# Tuning a nanobody against a bacterial nucleotidyltransferase

A lysine projected from a helix of the target, a bacterial nucleotidyltransferase, into the face of a nanobody, where it met both acidic side chains and a methionine. Around it lay a mixture of charged and nonpolar surface.

Target sequence: MSNALVITPLRNAVASLSTALAQPKNEFIRDAVIQRFEYTYELAWKMLRRQMVEDLGAESVTPLSRQDLFRLAAERGLIADPLPWFAYHKARNITSHTYNEAVAEEVYQAAQSFLGDAEGLLRALGTSDA

Starting binder sequence: QVQLVESGGGLVQPGGSLRLSCAASGFNFRHYGMNWVRQPPGKGLEWVSDIMGFNNFATYVDSVEGRFTIIRDNDKKMVYLQMTSLKTEDTAVYYCAKDKDDPLSPAEEHEGQGTQVTVSS

Modelled complex:
Amino acid sequence: MSNALVITPLRNAVASLSTALAQPKNEFIRDAVIQRFEYTYELAWKMLRRQMVEDLGAESVTPLSRQDLFRLAAERGLIADPLPWFAYHKARNITSHTYNEAVAEEVYQAAQSFLGDAEGLLRALGTSDA
Amino acid sequence: QVQLVESGGGLVQPGGSLRLSCAASGFNFRHYGMNWVRQPPGKGLEWVSDIMGFNNFATYVDSVEGRFTIIRDNDKKMVYLQMTSLKTEDTAVYYCAKDKDDPLSPAEEHEGQGTQVTVSS
């Protein structure tokens, strides 16, 4: 499993999100958390997809819906549970359609939950790298 | 409404080069990752490459890595696929695709007709 998959961008993004979540919350910190959640989530699911393409081949992975991608990833041990990942996807998409105080709070809460799951994925990908 | 218009395909000999273009409209372009997928003759769609909107991080399927480069221009809402060292197995209709909003959607969200790339001696 000494694959050429590079996980450093995801590691840096997870650290960046963690740093922002560690700060006392205010409107500027909340905005930073939301932005870091967005790009960390994007990196995470794409690294997940790339790892599964490596494991199973592009033709097997390309037709999967995002929901089926997360279910298969859980079956393969890359993530613990697909259901929170469905919620993270939904939170990520909300900001592309509407942005207001209620949306910002909803996404901030998703980011808080996401950090632990992103750390779990990073560990699973790092194991394949050893 | 999402619109993706591919162009730049053609007939080329093995070892040749092409640059594909995708003009995007109808969505907040820089908020979404963009993909190239292809459909070889008689086969299903296969993912080729993606590029993130936020940091331009790109990944590739192994068979094209080192030969293809995905590029995005957020100001012009364009995605490109620079292809070099083309092989006959690269023959396909190429589509650009926006990352999915709805997790229940089919895997491919391509809206365009695609652009034909034919690699033949």
């Amino acid at each position: 499993m000494s694959n050429a998959l590079v996980i450093t961008p995801l590691r840096n993004a997870v650290a960046s999100l963690s740093t922002a979540l560690a700060q006392p919350k205010n409107e500027f910190i909340r905005d930073a958390v939301i932005q870091r959640f967005e790009y960390t989530y994007e990196l995470a699911w794409k690294m997940l997809r790339r790892q599964m393409v490596e494991d199973l081949g592009a033709e097997s992975v390309t037709p999967l819906s995002r929901q089926d991608l997360f279910r298969l990833a859980a079956e393969r041990g890359l993530i613990a549970d697909p259901l929170p990942w469905f919620a993270y996807h939904k939170a990520r998409n909300i900001t592309s359609h509407t942005y207001n105080e209620a949306v910002a709070e909803e996404v901030y809460q998703a980011a808080q939950s996401f950090l632990g799951d992103a750390e779990g994925l990073l560990r699973a990908l790092g194991t394949s790298d050893a | 409404q999402v619109q993706l218009v591919e162009s730049g395909g053609g007939l080329v000999q093995p070892g040749g080069s092409l640059r594909l273009s995708c003009a995007a409209s109808g969505f907040n372009f820089r908020h979404y990752g963009m993909n190239w997928v292809r459909q070889p003759p008689g086969k299903g769609l296969e993912w080729v490459s993606d590029i993130m909107g936020f940091n331009n991080f790109a990944t590739y399927v192994d068979s094209v890595e080192g030969r293809f480069t995905i590029i995005r221009d957020n100001d012009k809402k364009m995605v490109y696929l620079q292809m070099t060292s083309l092989k006959t197995e690269d023959t396909a209709v190429y589509y650009c695709a926006k990352d999915k909003d709805d997790p229940l959607s089919p895997a491919e969200e391509h809206e365009g007709q695609g652009t034909q790339v034919t690699v033949s001696s």

The structures and binding effects described here were computed rather than measured, so they are plausible estimates at best. Residues are numbered sequentially along each chain, not by an antibody scheme. Every change was in the binder, and each variant was built from, and compared with, the best design so far.

## K100E and D101Y

Binder K100 only grazed target R66 and H89, while D101 made backbone hydrogen bonds with target H89 and N93. Changing them to glutamate and tyrosine gave a poorer predicted binder, and the starting design stayed. The variant could not be placed reliably on the target, so the effects of charge reversal and added bulk remained unresolved.

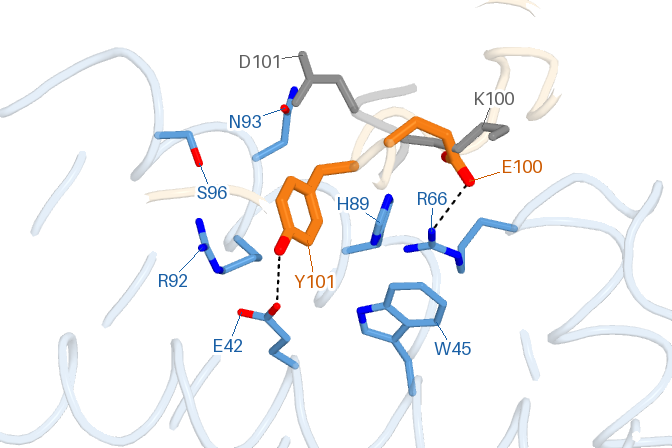
K100E and D101Y near target R66, H89 and N93, with old side chains gray, new ones orange and target residues blue. Each close-up shows one of several predicted models, with close polar atoms joined by dashes; some don't hold up in repeat predictions, and the text doesn't count them.

## D50S, F54N, D102N and E108Y

Binder D50 formed salt bridges with target K46, the helical lysine, and R49, while F54 lay against target E38, Y39 and E42. Binder D102 had no consistent partner, and E108 brushed target T62 and P63. This variant was far inferior by the score and was dropped. No dependable binding geometry emerged. Losing the salt bridges or the aromatic ring could explain that, but neither loss was tested alone.

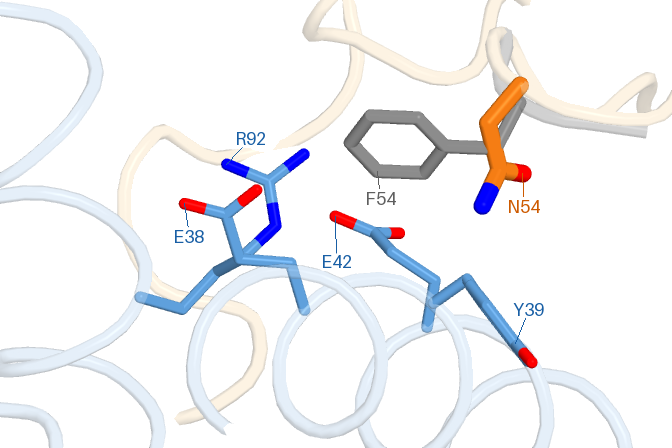
F54N, laid onto the earlier design's pose, beside target E38, Y39, E42 and R92.

## L104S

Binder L104 rested against target Q67, in a loop. With serine in its place, the modelled interaction got stronger, and the change was carried forward. S104 made only light contact with target S65 and Q67. Elsewhere, binder N55 gained packing and a hydrogen bond with target Y39, and binder E65 gained a salt bridge with target R50. A smaller, polar residue may have suited the polar loop and let the nanobody settle differently.

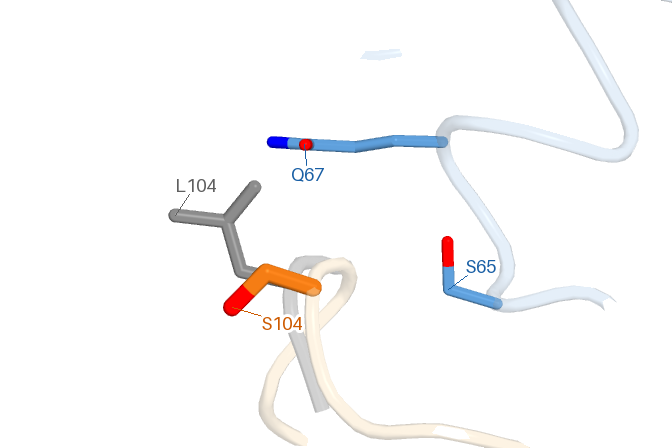
L104S next to target S65 and Q67.

## H31R and E108I

Binder H31 had a backbone hydrogen bond with target R92, and E108 now sat against target T62 and P63. Arginine and isoleucine together were predicted to stabilize the complex, and both were kept. R31 hydrogen-bonded to the backbone of target T95, although it brought a positive charge near target R92. I108 retained the packing against target T62, whose methyl group may suit a nonpolar neighbour. Either change could have supplied the gain.

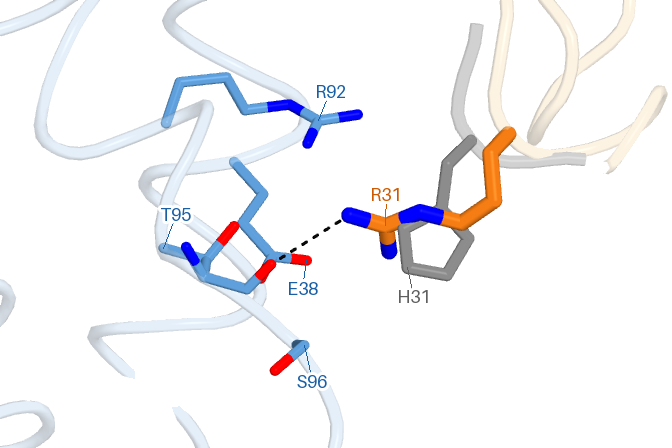
H31R among target E38, R92, T95 and S96.

## D99G and S104G

Binder D99 formed a salt bridge with target K46 and leaned on target W45, close to the like charge of target E42. Binder S104 skimmed target S65 and Q67. Glycine at both positions made a much poorer predicted binder, which was set aside. Its placement was uncertain. Glycine removed the carboxylate and may also have loosened the binder's loop.

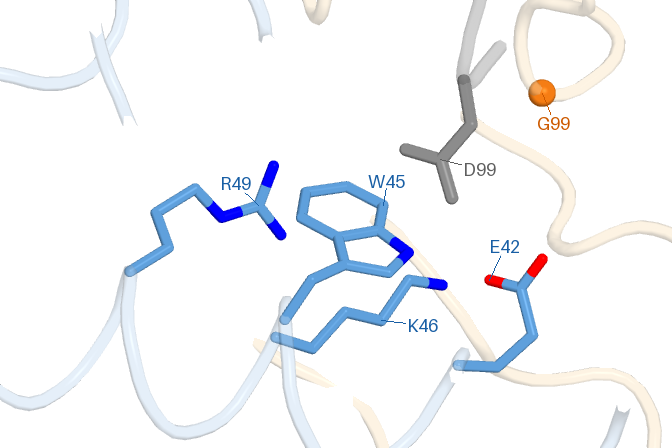
D99G beside target E42, W45, K46 and R49.

## M52D

Binder M52, changed here to aspartate, was nestled against target E42, L43 and K46. The modelled interaction got much weaker, so methionine stayed. No trustworthy arrangement was found. An acid might seem a natural partner for target K46, but this spot probably needed nonpolar packing more than another charge.

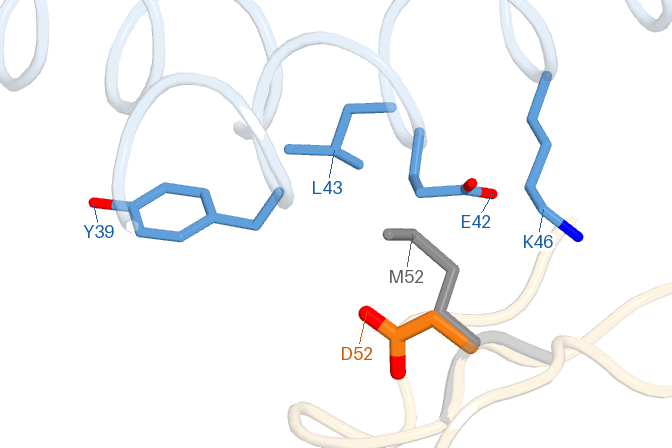
M52D, superimposed on the earlier design's pose, with target Y39, E42, L43 and K46.

## G33Q and D99V

Binder G33 scarcely reached target K46, the lysine with which binder D99 paired. Glutamine and valine at these positions were predicted to destabilize the complex greatly, and neither was kept. The new contacts could not be established. Valine could not replace the salt bridge, and glutamine may have crowded a space that glycine had left open.

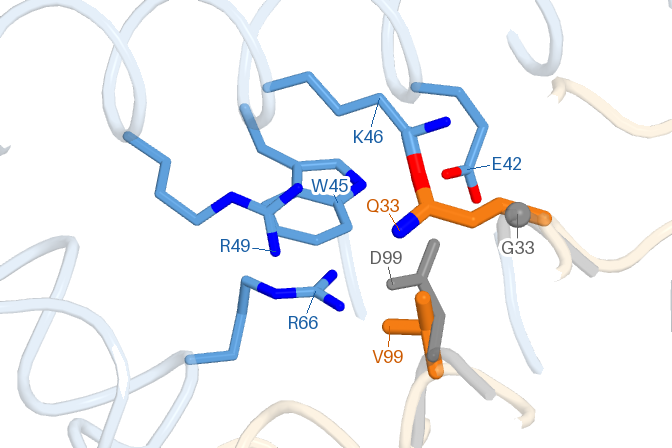
G33Q and D99V near target E42, W45, K46 and R49.

## N35Q, N55I, D101N and I108N

Binder N35 lightly touched target R49, and N55 by now had no steady partner. Binder D101 made its backbone hydrogen bonds with target H89 and N93, while I108 lay on target T62. The variant was far inferior by the score and was discarded.

Q35 still grazed target R49, I55 met target Y39, and N108 shifted to target P63. N101 kept the backbone bonds and added a hydrogen bond to target H97. These reasonable-looking contacts did not explain the loss.

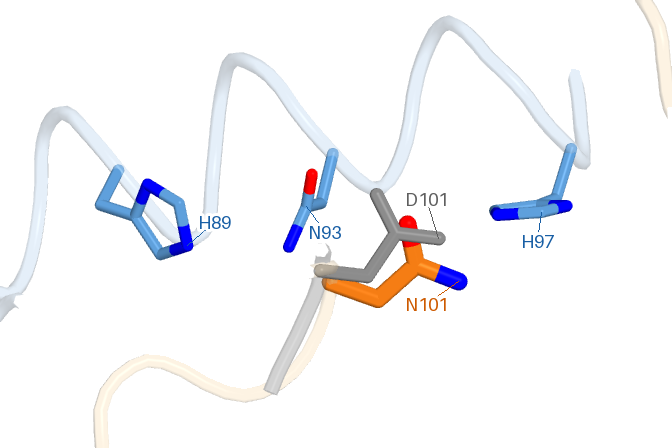
D101N with target H89, N93 and H97.

## M52K

Lysine replaced binder M52, which had packed against target E42, L43 and K46. The result was a far poorer predicted binder, and methionine again remained. The complex could not be modelled with confidence. Since both charges had now fared badly here, the likeliest reading was that this patch favored an uncharged, hydrophobic side chain.

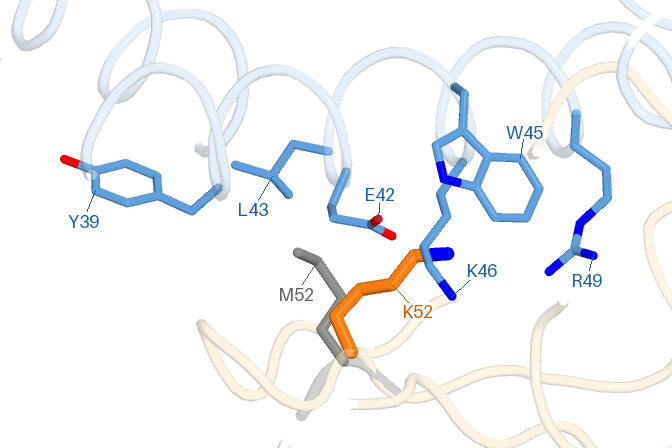
M52K, laid onto the earlier design's pose, near target E42, L43 and K46.

## D99G and S105I

This variant removed the side chain of binder D99, the partner of target W45 and K46, and enlarged binder S105, which brushed target S65 and R66. The modelled interaction became much weaker, and the best design so far stood. No reliable contacts could be read. D99G, shared with the earlier double-glycine variant, was the more likely cause.

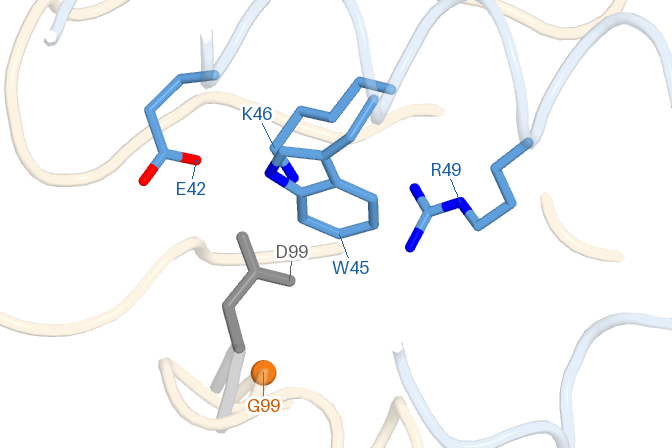
D99G facing target E42, W45, K46 and R49.

## D99Y

Here binder D99 alone was changed, exchanging the acid beside target W45 and K46 for an aromatic ring. This was predicted to destabilize the complex severely, and aspartate was retained. Although the variant had no convincing placement, it isolated the position. Together with the glycine and valine variants, it suggested that a compact partner for target K46 mattered, despite possible repulsion from target E42.

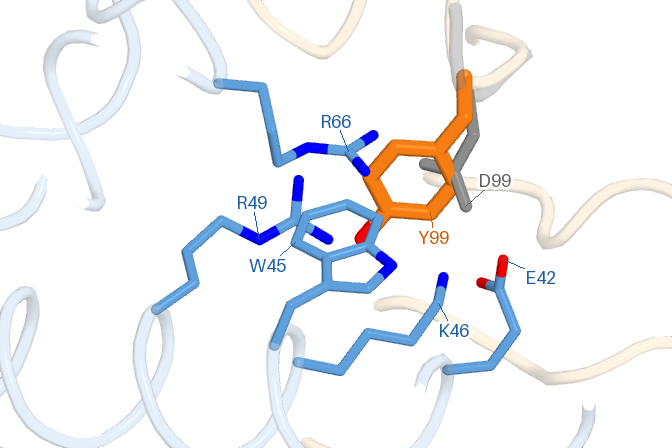
D99Y, overlaid on the earlier design's pose, among target E42, W45, K46, R49 and R66.

## R31K, N35S, K100N and S104N

Binder R31 bonded to the backbone of target T95, near the like charge of target R92. The other binder residues made only glancing contacts: N35 with target R49, K100 with target R66 and H89, and S104 with target S65 and Q67. The variant was superior by the score and became the best design so far.

N100 made a backbone hydrogen bond with target R66, while K31, S35 and N104 touched the target only lightly. Binder E46, D101 and A107 gained packing against target A58, N93 and W45 respectively, and binder W47 lost its packing against target R49. Removing a positive charge near target R66 may have helped, but no single change could be credited.

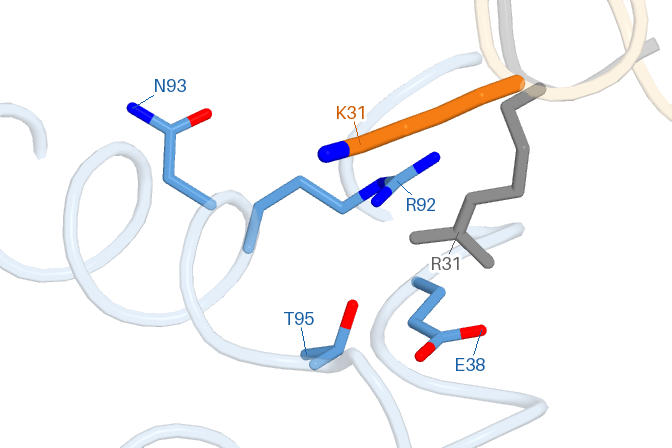
R31K near target E38, R92, N93 and T95.

## P103I and N104S

Binder P103 made backbone hydrogen bonds with target S65 and Q67 and rested on target H89, while N104 skimmed target S65 and Q67. With isoleucine and serine, the modelled interaction was essentially unchanged, and the variant was not adopted. I103 bonded backbone to backbone with target R66 and Q67, and packed against both, as well as target F86 and H89. S104 stayed peripheral, and binder W47 regained target R49. The broader packing may have been offset by the loss of proline's rigidity.

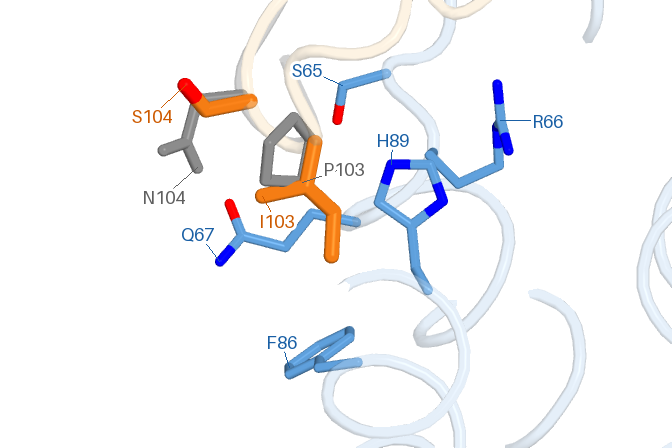
P103I and N104S beside target S65, R66, Q67, F86 and H89.

## S35G, D50T, F57L and D99S

Binder S35 grazed target R49, D50 formed salt bridges with target K46 and R49, and D99 also paired with target K46. Binder F57 covered target P9, L43 and M47. The combination was a much poorer predicted binder and was not carried forward. Its orientation was unresolved. Stripping target K46 of its acidic partners was a plausible cause, though the smaller leucine may have contributed.

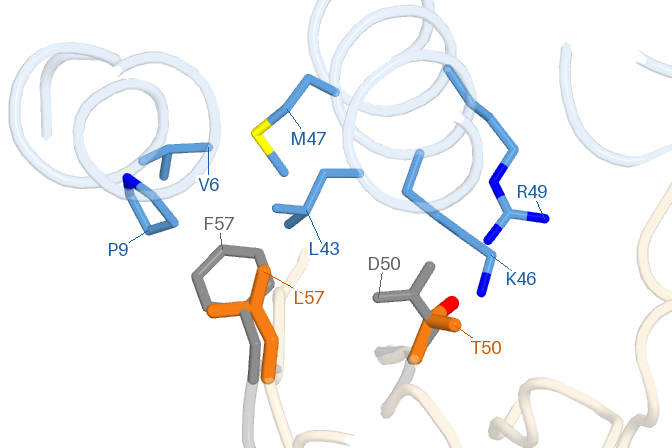
D50T and F57L, laid onto the earlier design's pose, with target P9, L43, K46, M47 and R49.

## P106M

Binder P106 lay just within reach of target P63, L64 and S65. The methionine variant was about level by the score, so proline stayed. M106 packed against target T62 and P63, while binder W47 and D62 gained packing against target R49 and E54 respectively. The added contacts did not explain why the outcome stayed flat.

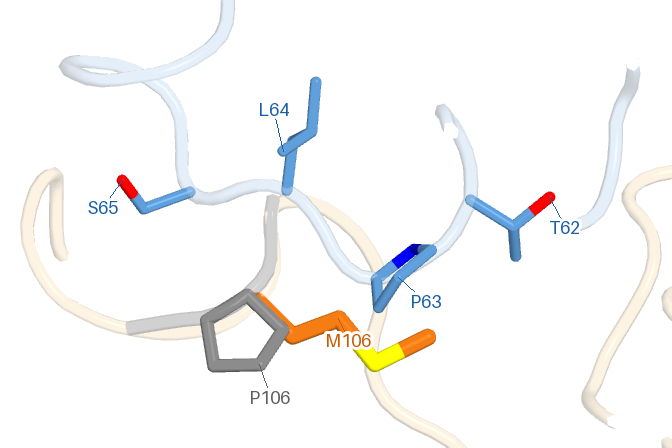
P106M along target T62, P63, L64 and S65.

## The final design

The best design overall came from the R31K, N35S, K100N and S104N variant. Relative to the start, it carried H31K, N35S, K100N, L104N and E108I. It was a far better predicted binder than the starting design, although its interface was modelled with only moderate confidence.

Final binder sequence: QVQLVESGGGLVQPGGSLRLSCAASGFNFRKYGMSWVRQPPGKGLEWVSDIMGFNNFATYVDSVEGRFTIIRDNDKKMVYLQMTSLKTEDTAVYYCAKDNDDPNSPAIEHEGQGTQVTVSS

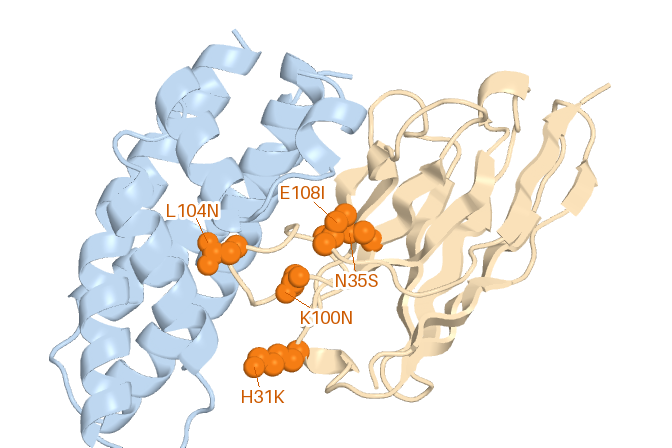
The final complex, with the target pale blue, the binder pale orange and side chains that differ from the start as orange spheres.

## What this target wants from a binder

The predictions favored aspartates at binder positions 50 and 99, both pairing with target K46 and the former also with target R49. Beside them, they favored hydrophobic cover for the target's helices from binder M52, F54 and F57. Single changes supported M52 and D99, whereas the case for D50, F54 and F57 rested on contacts and combined changes.

Binder W47, Y60, N100, D101, P103 and A107 supplied backbone hydrogen bonds around this core. There was more freedom near the target's loop: the predictions favored serine or asparagine over leucine at binder position 104, and tolerated larger nonpolar residues at 103 and 106 without rewarding them.

The changes to avoid, by these predictions, were placing either charge at binder position 52 and removing the acids that met target K46.